Designing a nanobody against a Leptospira lipoprotein

A helix-borne phenylalanine marks this site on a Leptospira lipoprotein, with aliphatic side chains and an acidic loop nearby. Every structure and binding outcome here comes from computer prediction, not measurement.

Target sequence: MEKIYVYSSESLEEYPYSNLSSIELEVELFNRDKSEEKKKKIHQGIAFPPEGFKFECGALKELSLSEKADRGLTSVPENMKIEEETLVPKTELELLQCGFLTISAYKEKKIQKIKTKFDEAMDQILSKYPKTEPLSWPILAPQAKRWIYASAEEKESLKSEFISLISESKSQNDEDITELASSILIKSNAYESFSGVCKKLKREMILQIENNTKTNVNVLYNELEAIVIDFPSFEGDNNG

Starting nanobody: EVQLVESGGGLVQAGGSLRLSCVASGITLSNRLIAWYRQPPGNERDWVATIYRDVYDAADSVKGRFTVSRDNAKNTLYLQMNSLEPEDTATYYCWDFAREIWGQGTLVTVSS

The two are predicted to dock like this:
Amino acid sequence: MEKIYVYSSESLEEYPYSNLSSIELEVELFNRDKSEEKKKKIHQGIAFPPEGFKFECGALKELSLSEKADRGLTSVPENMKIEEETLVPKTELELLQCGFLTISAYKEKKIQKIKTKFDEAMDQILSKYPKTEPLSWPILAPQAKRWIYASAEEKESLKSEFISLISESKSQNDEDITELASSILIKSNAYESFSGVCKKLKREMILQIENNTKTNVNVLYNELEAIVIDFPSFEGDNNG
Amino acid sequence: EVQLVESGGGLVQAGGSLRLSCVASGITLSNRLIAWYRQPPGNERDWVATIYRDVYDAADSVKGRFTVSRDNAKNTLYLQMNSLEPEDTATYYCWDFAREIWGQGTLVTVSS
Repeated sequence: MEKIYVYSSESLEEYPYSNLSSIELEVELFNRDKSEEKKKKIHQGIAFPPEGFKFECGALKELSLSEKADRGLTSVPENMKIEEETLVPKTELELLQCGFLTISAYKEKKIQKIKTKFDEAMDQILSKYPKTEPLSWPILAPQAKRWIYASAEEKESLKSEFISLISESKSQNDEDITELASSILIKSNAYESFSGVCKKLKREMILQIENNTKTNVNVLYNELEAIVIDFPSFEGDNNG
Repeated sequence: EVQLVESGGGLVQAGGSLRLSCVASGITLSNRLIAWYRQPPGNERDWVATIYRDVYDAADSVKGRFTVSRDNAKNTLYLQMNSLEPEDTATYYCWDFAREIWGQGTLVTVSS
């Protein structure tokens, strides 16, 4: 049921809505000889102060975002906070502290980031070659190694056995085949070395995360954030 | 331009030690995968060791005798070779994985 509220720095009164015309006239007459600060004002509504406002020093003032949230007049999502009267996302540490992000979920997220960075590093070396070339190295590298250590007589026999190696050589000349075999071994060793270093780094980082049993969120966060998630990079060459 | 320059090679008696250096210019070594290779006389280049940051892997034939380290302030890699054998006689190269760039090499001769 709507009411009429008459307010000033000195008073607050309420009247039934049916009195509106008479109250408006009375307020007008009262105000004719008053300073602005002492003038009466009229608010028509179901409550005073109206929702979203506060009454201070004779005036209606709109609530700040913080005040509206404190009174439940606006919702603040659990993953957000009010900062300088604006909704902003909580930091990752704040999400852990309030429980919106569990320790298990945080660990899982970091492990997935490590796996993604590992995959990117492996993709960099693969992108350097035609896609089928690195796939051939498990077959060709052993053939190349046997070729290099074979005697001249053994090499003649190996030409019929190592069809793939021979077909990729520019000729059936032993020197040409040896040159190709050497190139295959250099590239396959480089790939295996790079892959091995990256796999070791990945395994070590994941173990550090999995083995951290700290229950203090601040300590765990700081220790896990100190883990450097970094793999060799070919696109990140320093240009300066 | 990117360059790798090896040094420290020479003649040494079996059982001796030698430290090779690889100085880089045009790249910063701190986060690069670098390898040492060697080419014995009359033979092909063989992998010796690979280093990334503080982690290295080495060929079985040199494990326990050779170690790899770096000095990032000098942009330099080191190969410390101990208990040298005549079979270690080779020209030693450093190789940058990312750019596939070789140094000029440094000759190590191990006398019996």

All replacements are in the 112-residue binder, and every residue numbered above 112 belongs to the target.

1. Problem: Binder Leu33, in CDR1, rests against target Phe194 and Pro232. What does Leu33→Met do? Solution: Predicted affinity rises, and the replacement is kept. Methionine retains both partners and adds Val197, which binder Tyr52 gives up. Its flexible chain may fit this hydrophobic patch better.

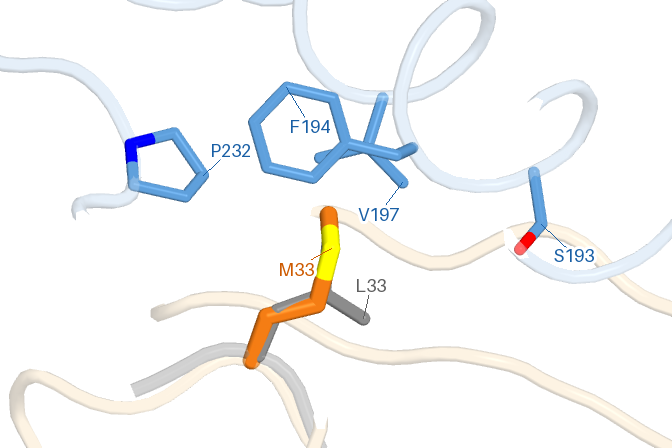
Leu33→Met (old side chain gray, new orange) with target Phe194, Val197 and Pro232 (blue). Throughout, dashed lines are the polar contacts of just the one model drawn; a bond that most other predictions lack is treated as absent in the text.

2. Problem: Asp57, in CDR2, forms a salt bridge with target Lys200. How does Asp57→Pro fare? Solution: The modelled interaction gets weaker, so aspartate stays. Proline touches Val197, but the bridge disappears, as does binder Tyr56's backbone hydrogen bond to Lys200. The rigid ring may distort the backbone.

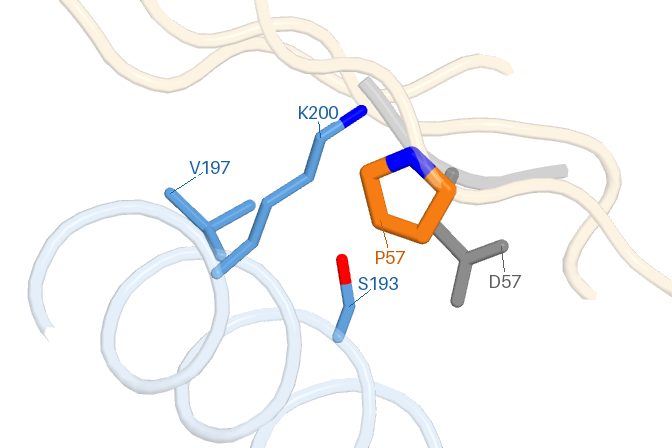
Asp57→Pro beside target Val197 and Lys200.

3. Problem: Gly26, in CDR1, only grazes target Asp237 and Asn238. Does Gly26→Ser matter? Solution: It is predicted to be neutral and is not kept. Serine finds no lasting partner, probably because it lies at the interface's edge.

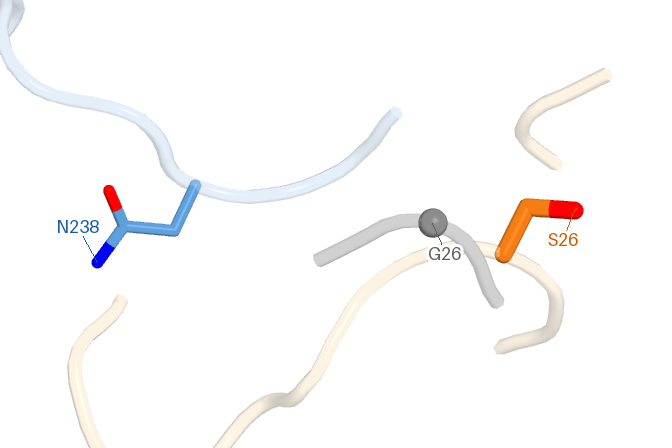
Gly26→Ser near target Asn238.

4. Problem: Arg99, in CDR3, hydrogen-bonds to target Asn238. What follows from Arg99→Lys? Solution: Predicted affinity is about unchanged, and arginine stays. Lysine makes no persistent contact, suggesting that the bond contributes little.

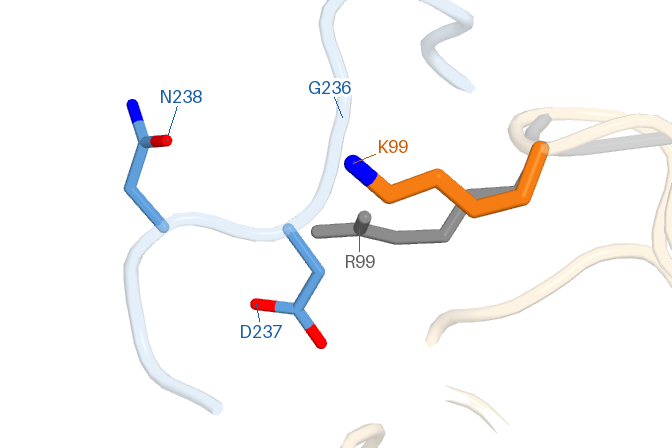
Arg99→Lys near target Asp237 and Asn238.

5. Problem: Tyr52, in CDR2, lies against target Leu201, Phe231 and Pro232 and hydrogen-bonds to Asp230. What about Tyr52→Arg? Solution: Predicted affinity falls sharply, and the mutant is dropped. It cannot be placed reliably, so contacts offer no explanation, though a charge may be unwelcome among these nonpolar residues.

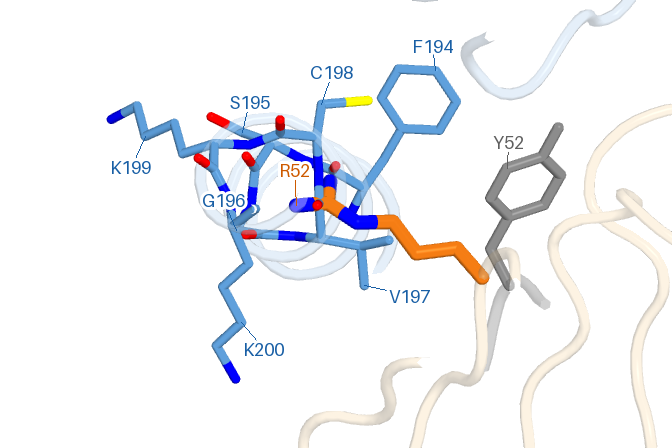
Tyr52→Arg laid onto the earlier design's pose, near target Phe194 and Val197.

6. Problem: How does Tyr52→Ser, with a hydroxyl but no ring, do among those same neighbours? Solution: It is predicted to weaken binding, so tyrosine stays. The binder shifts, and serine keeps only Pro232. CDR1 gains hydrogen bonds to Asp237, but Met33 loses Val197 and Pro232. Serine probably offers too little nonpolar surface.

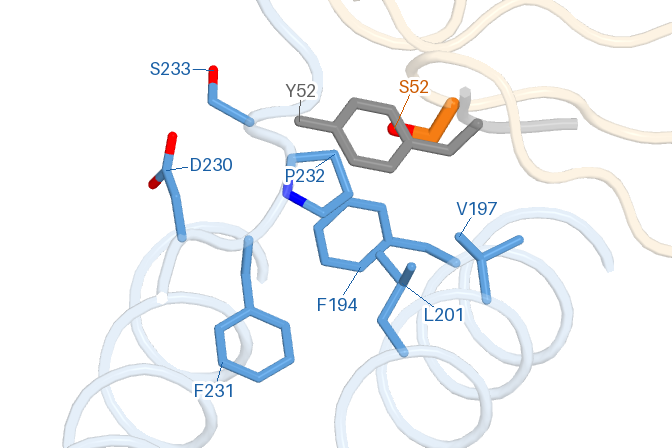
Tyr52→Ser with target Leu201, Asp230 and Pro232.

7. Problem: Phe97, in CDR3, contacts target Ala190, Phe194 and Phe234, and its backbone bonds to Lys128. What does Phe97→Lys do? Solution: The modelled interaction weakens, and the mutant is set aside. Lysine touches only Phe234, also bonding to its backbone. It likely covers this hydrophobic surface less well than a ring.

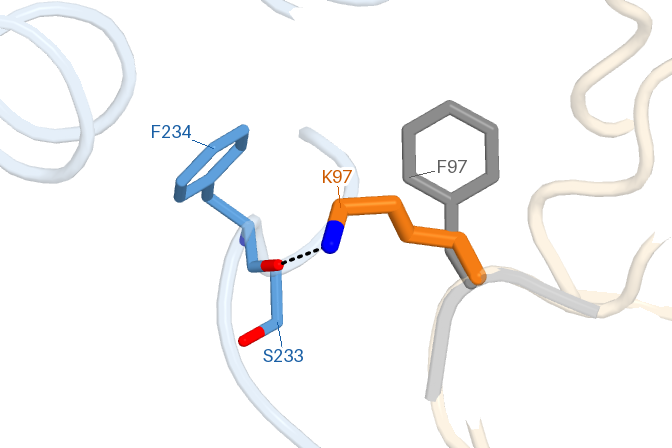
Phe97→Lys near target Ser233 and Phe234, with the old binder laid onto the new pose.

8. Problem: Gly26 still just brushes target Asp237 and Asn238. Does Gly26→Asn change anything? Solution: Predicted affinity holds level, and glycine remains. Asparagine makes no stable contact either, again suggesting a peripheral position.

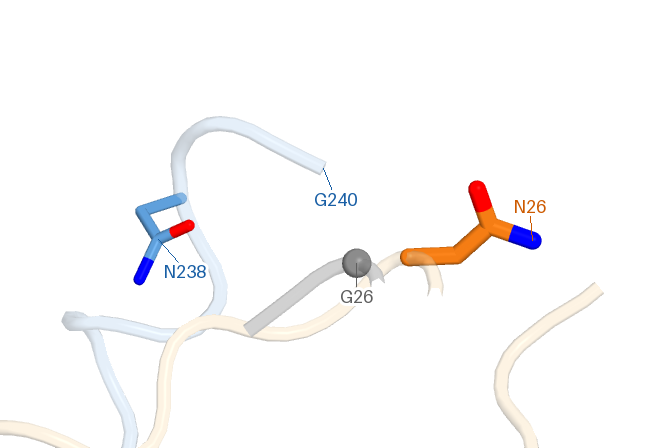
Gly26→Asn near target Asn238 and Gly240.

9. Problem: Phe97 sits against target Ala190, Phe194 and Phe234. What happens with Phe97→Trp? Solution: The replacement is predicted to be neutral and is not adopted. Tryptophan keeps those three partners and adds Ile125, while the backbone bond to Lys128 goes. Either aromatic ring seems to serve.

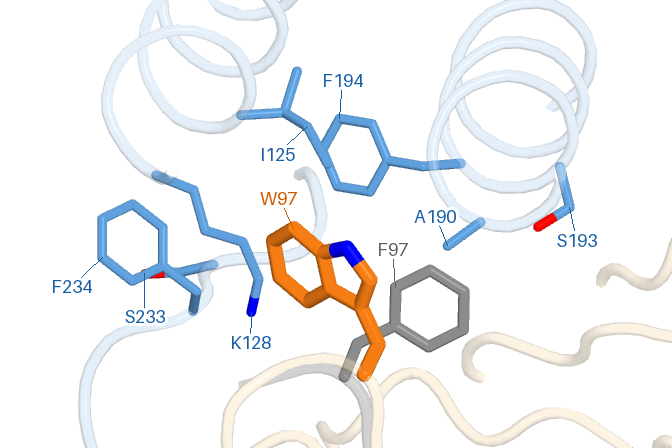
Phe97→Trp among target Ile125, Ala190, Phe194 and Phe234.

10. Problem: Asp57 still pairs with target Lys200. How does Asp57→Leu compare? Solution: The modelled interaction gets stronger, making this mutant, with Met33 and Leu57, the best design so far. Leucine lies on Gly196 and Val197, and binder Arg53 gains a hydrogen bond to Val228's backbone. Nonpolar contact without proline's constraint appears to outweigh the salt bridge.

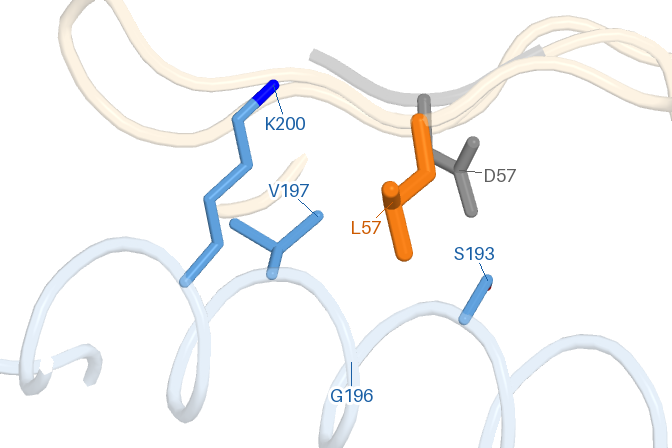
Asp57→Leu beside target Gly196, Val197 and Lys200.

11. Problem: Val55, in CDR2, touches target Val197, Lys200 and Leu201. What comes of Val55→Gly? Solution: It is predicted to be strongly deleterious, so valine stays. Glycine has no lasting contact, and Arg53 loses its bond to Val228. Removing the side chain probably uncovers the helix and loosens the binder's loop.

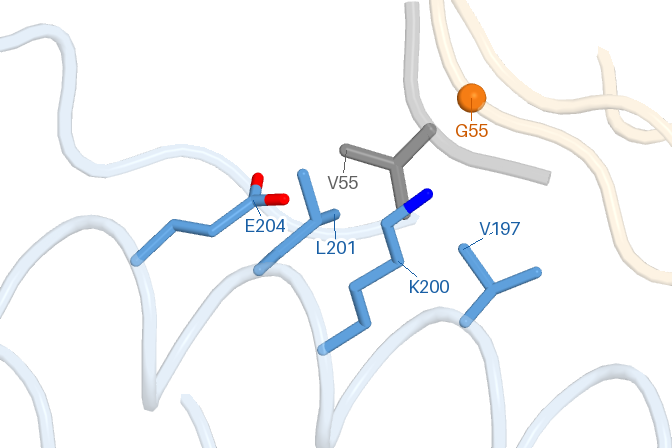
Val55→Gly with target Val197, Lys200 and Leu201.

12. Problem: Tyr52 now bonds to target Phe231's backbone as well as Asp230, while touching Leu201, Phe231 and Pro232. What does Tyr52→Asn do? Solution: The modelled interaction gets much weaker, and the mutant is discarded. No dependable arrangement emerges to explain this, but a polar amide plausibly suits the hydrophobic surroundings poorly.

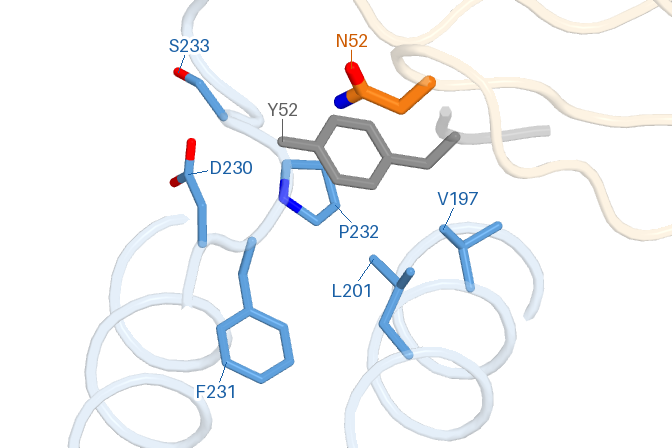
Tyr52→Asn with target Leu201, Asp230, Phe231 and Pro232.

13. Problem: With Tyr52 making those same contacts, how does Tyr52→Ser fare now that Leu57 is present? Solution: Predicted affinity falls steeply, and tyrosine is retained. Serine again touches only Pro232, and Met33 again loses Val197 and Pro232. A new salt bridge from binder Arg53 to Asp230 apparently cannot repay the lost packing.

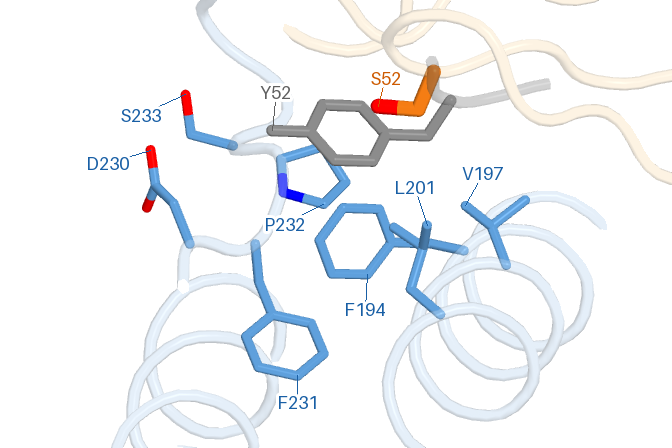
Tyr52→Ser with target Val197, Asp230 and Pro232.

14. Problem: Met33 contacts target Phe194, Val197 and Pro232. What is the effect of Met33→Trp? Solution: It is predicted to weaken binding greatly, so methionine stays. The mutant's placement is too uncertain to read contacts from, but the rigid double ring may simply be too large.

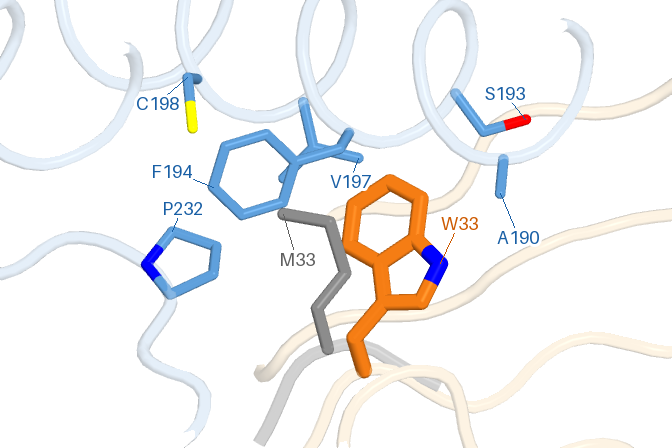
Met33→Trp with target Phe194, Val197 and Pro232.

15. Problem: Ala98, in CDR3, touches target Phe234. What does Ala98→Phe bring? Solution: Predicted affinity hardly moves, and alanine is kept. The ring reaches Phe194, Pro232 and Ser233 as well as Phe234, so the contacts alone do not explain the result.

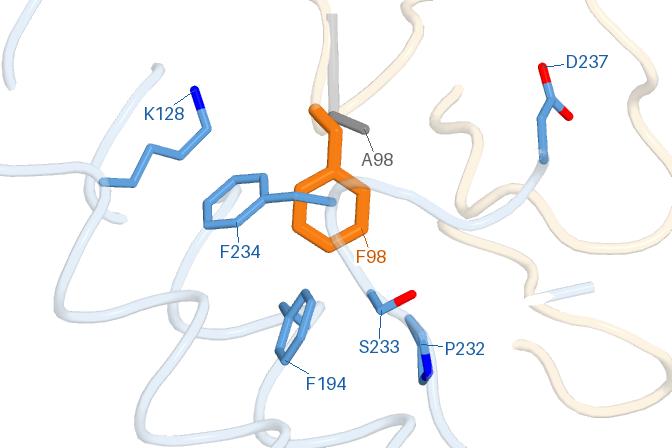
Ala98→Phe among target Phe194, Pro232, Ser233 and Phe234.

16. Problem: Tyr52 still meets target Leu201, Phe231 and Pro232, with hydrogen bonds to Asp230 and Phe231. How does Tyr52→Val do? Solution: It is predicted to strengthen binding and is carried forward. The binder shifts, seating valine on Phe194, Val197 and Pro232. Met33 releases the latter two, and binder Ser30 gains hydrogen bonds to Asp237. Set beside arginine, serine and asparagine, this suggests that nonpolar packing matters more here than tyrosine's size or hydroxyl.

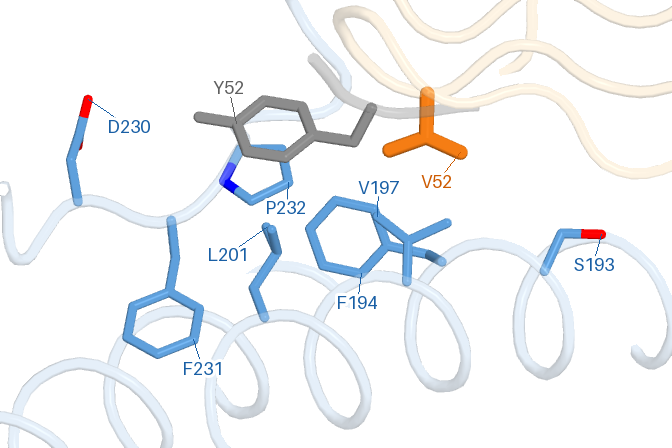
Tyr52→Val with target Phe194, Val197 and Pro232.

17. Problem: Thr50, in CDR2, rests on target Ser193. What results from Thr50→His? Solution: Predicted affinity falls, and threonine stays. Histidine touches Asn189 and hydrogen-bonds to Ser193, but Ser30 loses its hold on Asp237. The larger side chain may gain local contacts at the expense of distant ones.

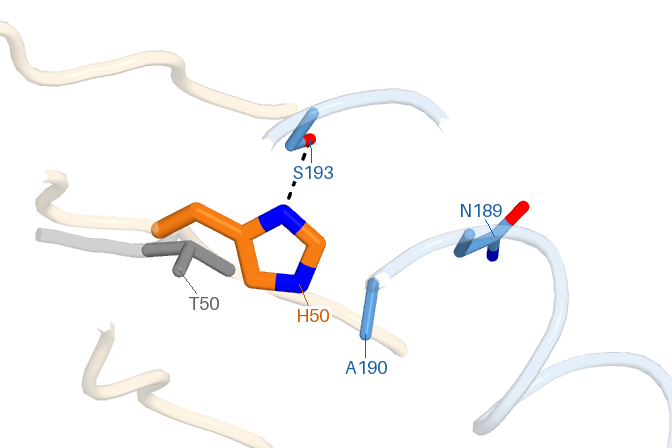
Thr50→His beside target Asn189 and Ser193.

The best design overall combines Leu33→Met, Asp57→Leu and Tyr52→Val. Its interface is modelled with confidence, and its predicted binding is far stronger than the starting nanobody's.

Final sequence: EVQLVESGGGLVQAGGSLRLSCVASGITLSNRMIAWYRQPPGNERDWVATIVRDVYLAADSVKGRFTVSRDNAKNTLYLQMNSLEPEDTATYYCWDFAREIWGQGTLVTVSS

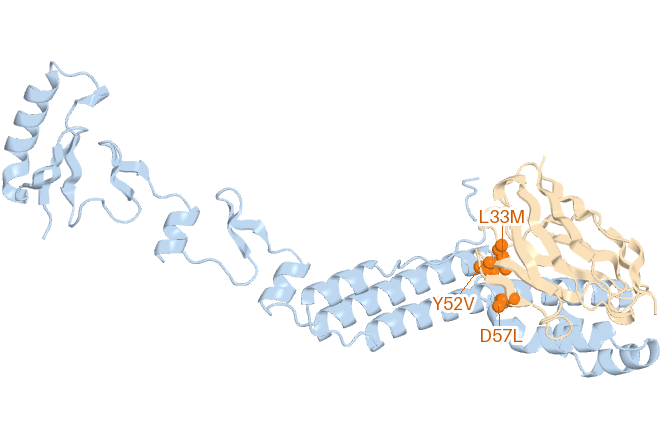
The final complex, with the target pale blue, the binder pale orange and the replaced side chains as orange spheres.

What does this target want? The predictions favor nonpolar side chains of moderate size around target Phe194 and Val197: flexible methionine at binder position 33, valine at 52 and 55, and leucine at 57. They also favor an aromatic ring at 97, against target Ala190 and Phe234, and compact threonine at 50. Polar contacts surround this core in the final model, with binder Ser30 and Asn31 bonding to target Asp237, Arg53 pairing with Asp230, and Glu100 with Lys128, although no mutant tests these directly.

The predictions disfavor charged or small polar residues at 52, lysine at 97, glycine at 55, proline at 57, and bulky rings at 33 or 50. The replacements tried at 26, 98 and 99 make little predicted difference. Fit within the hydrophobic core appears to count for more than simply adding contacts.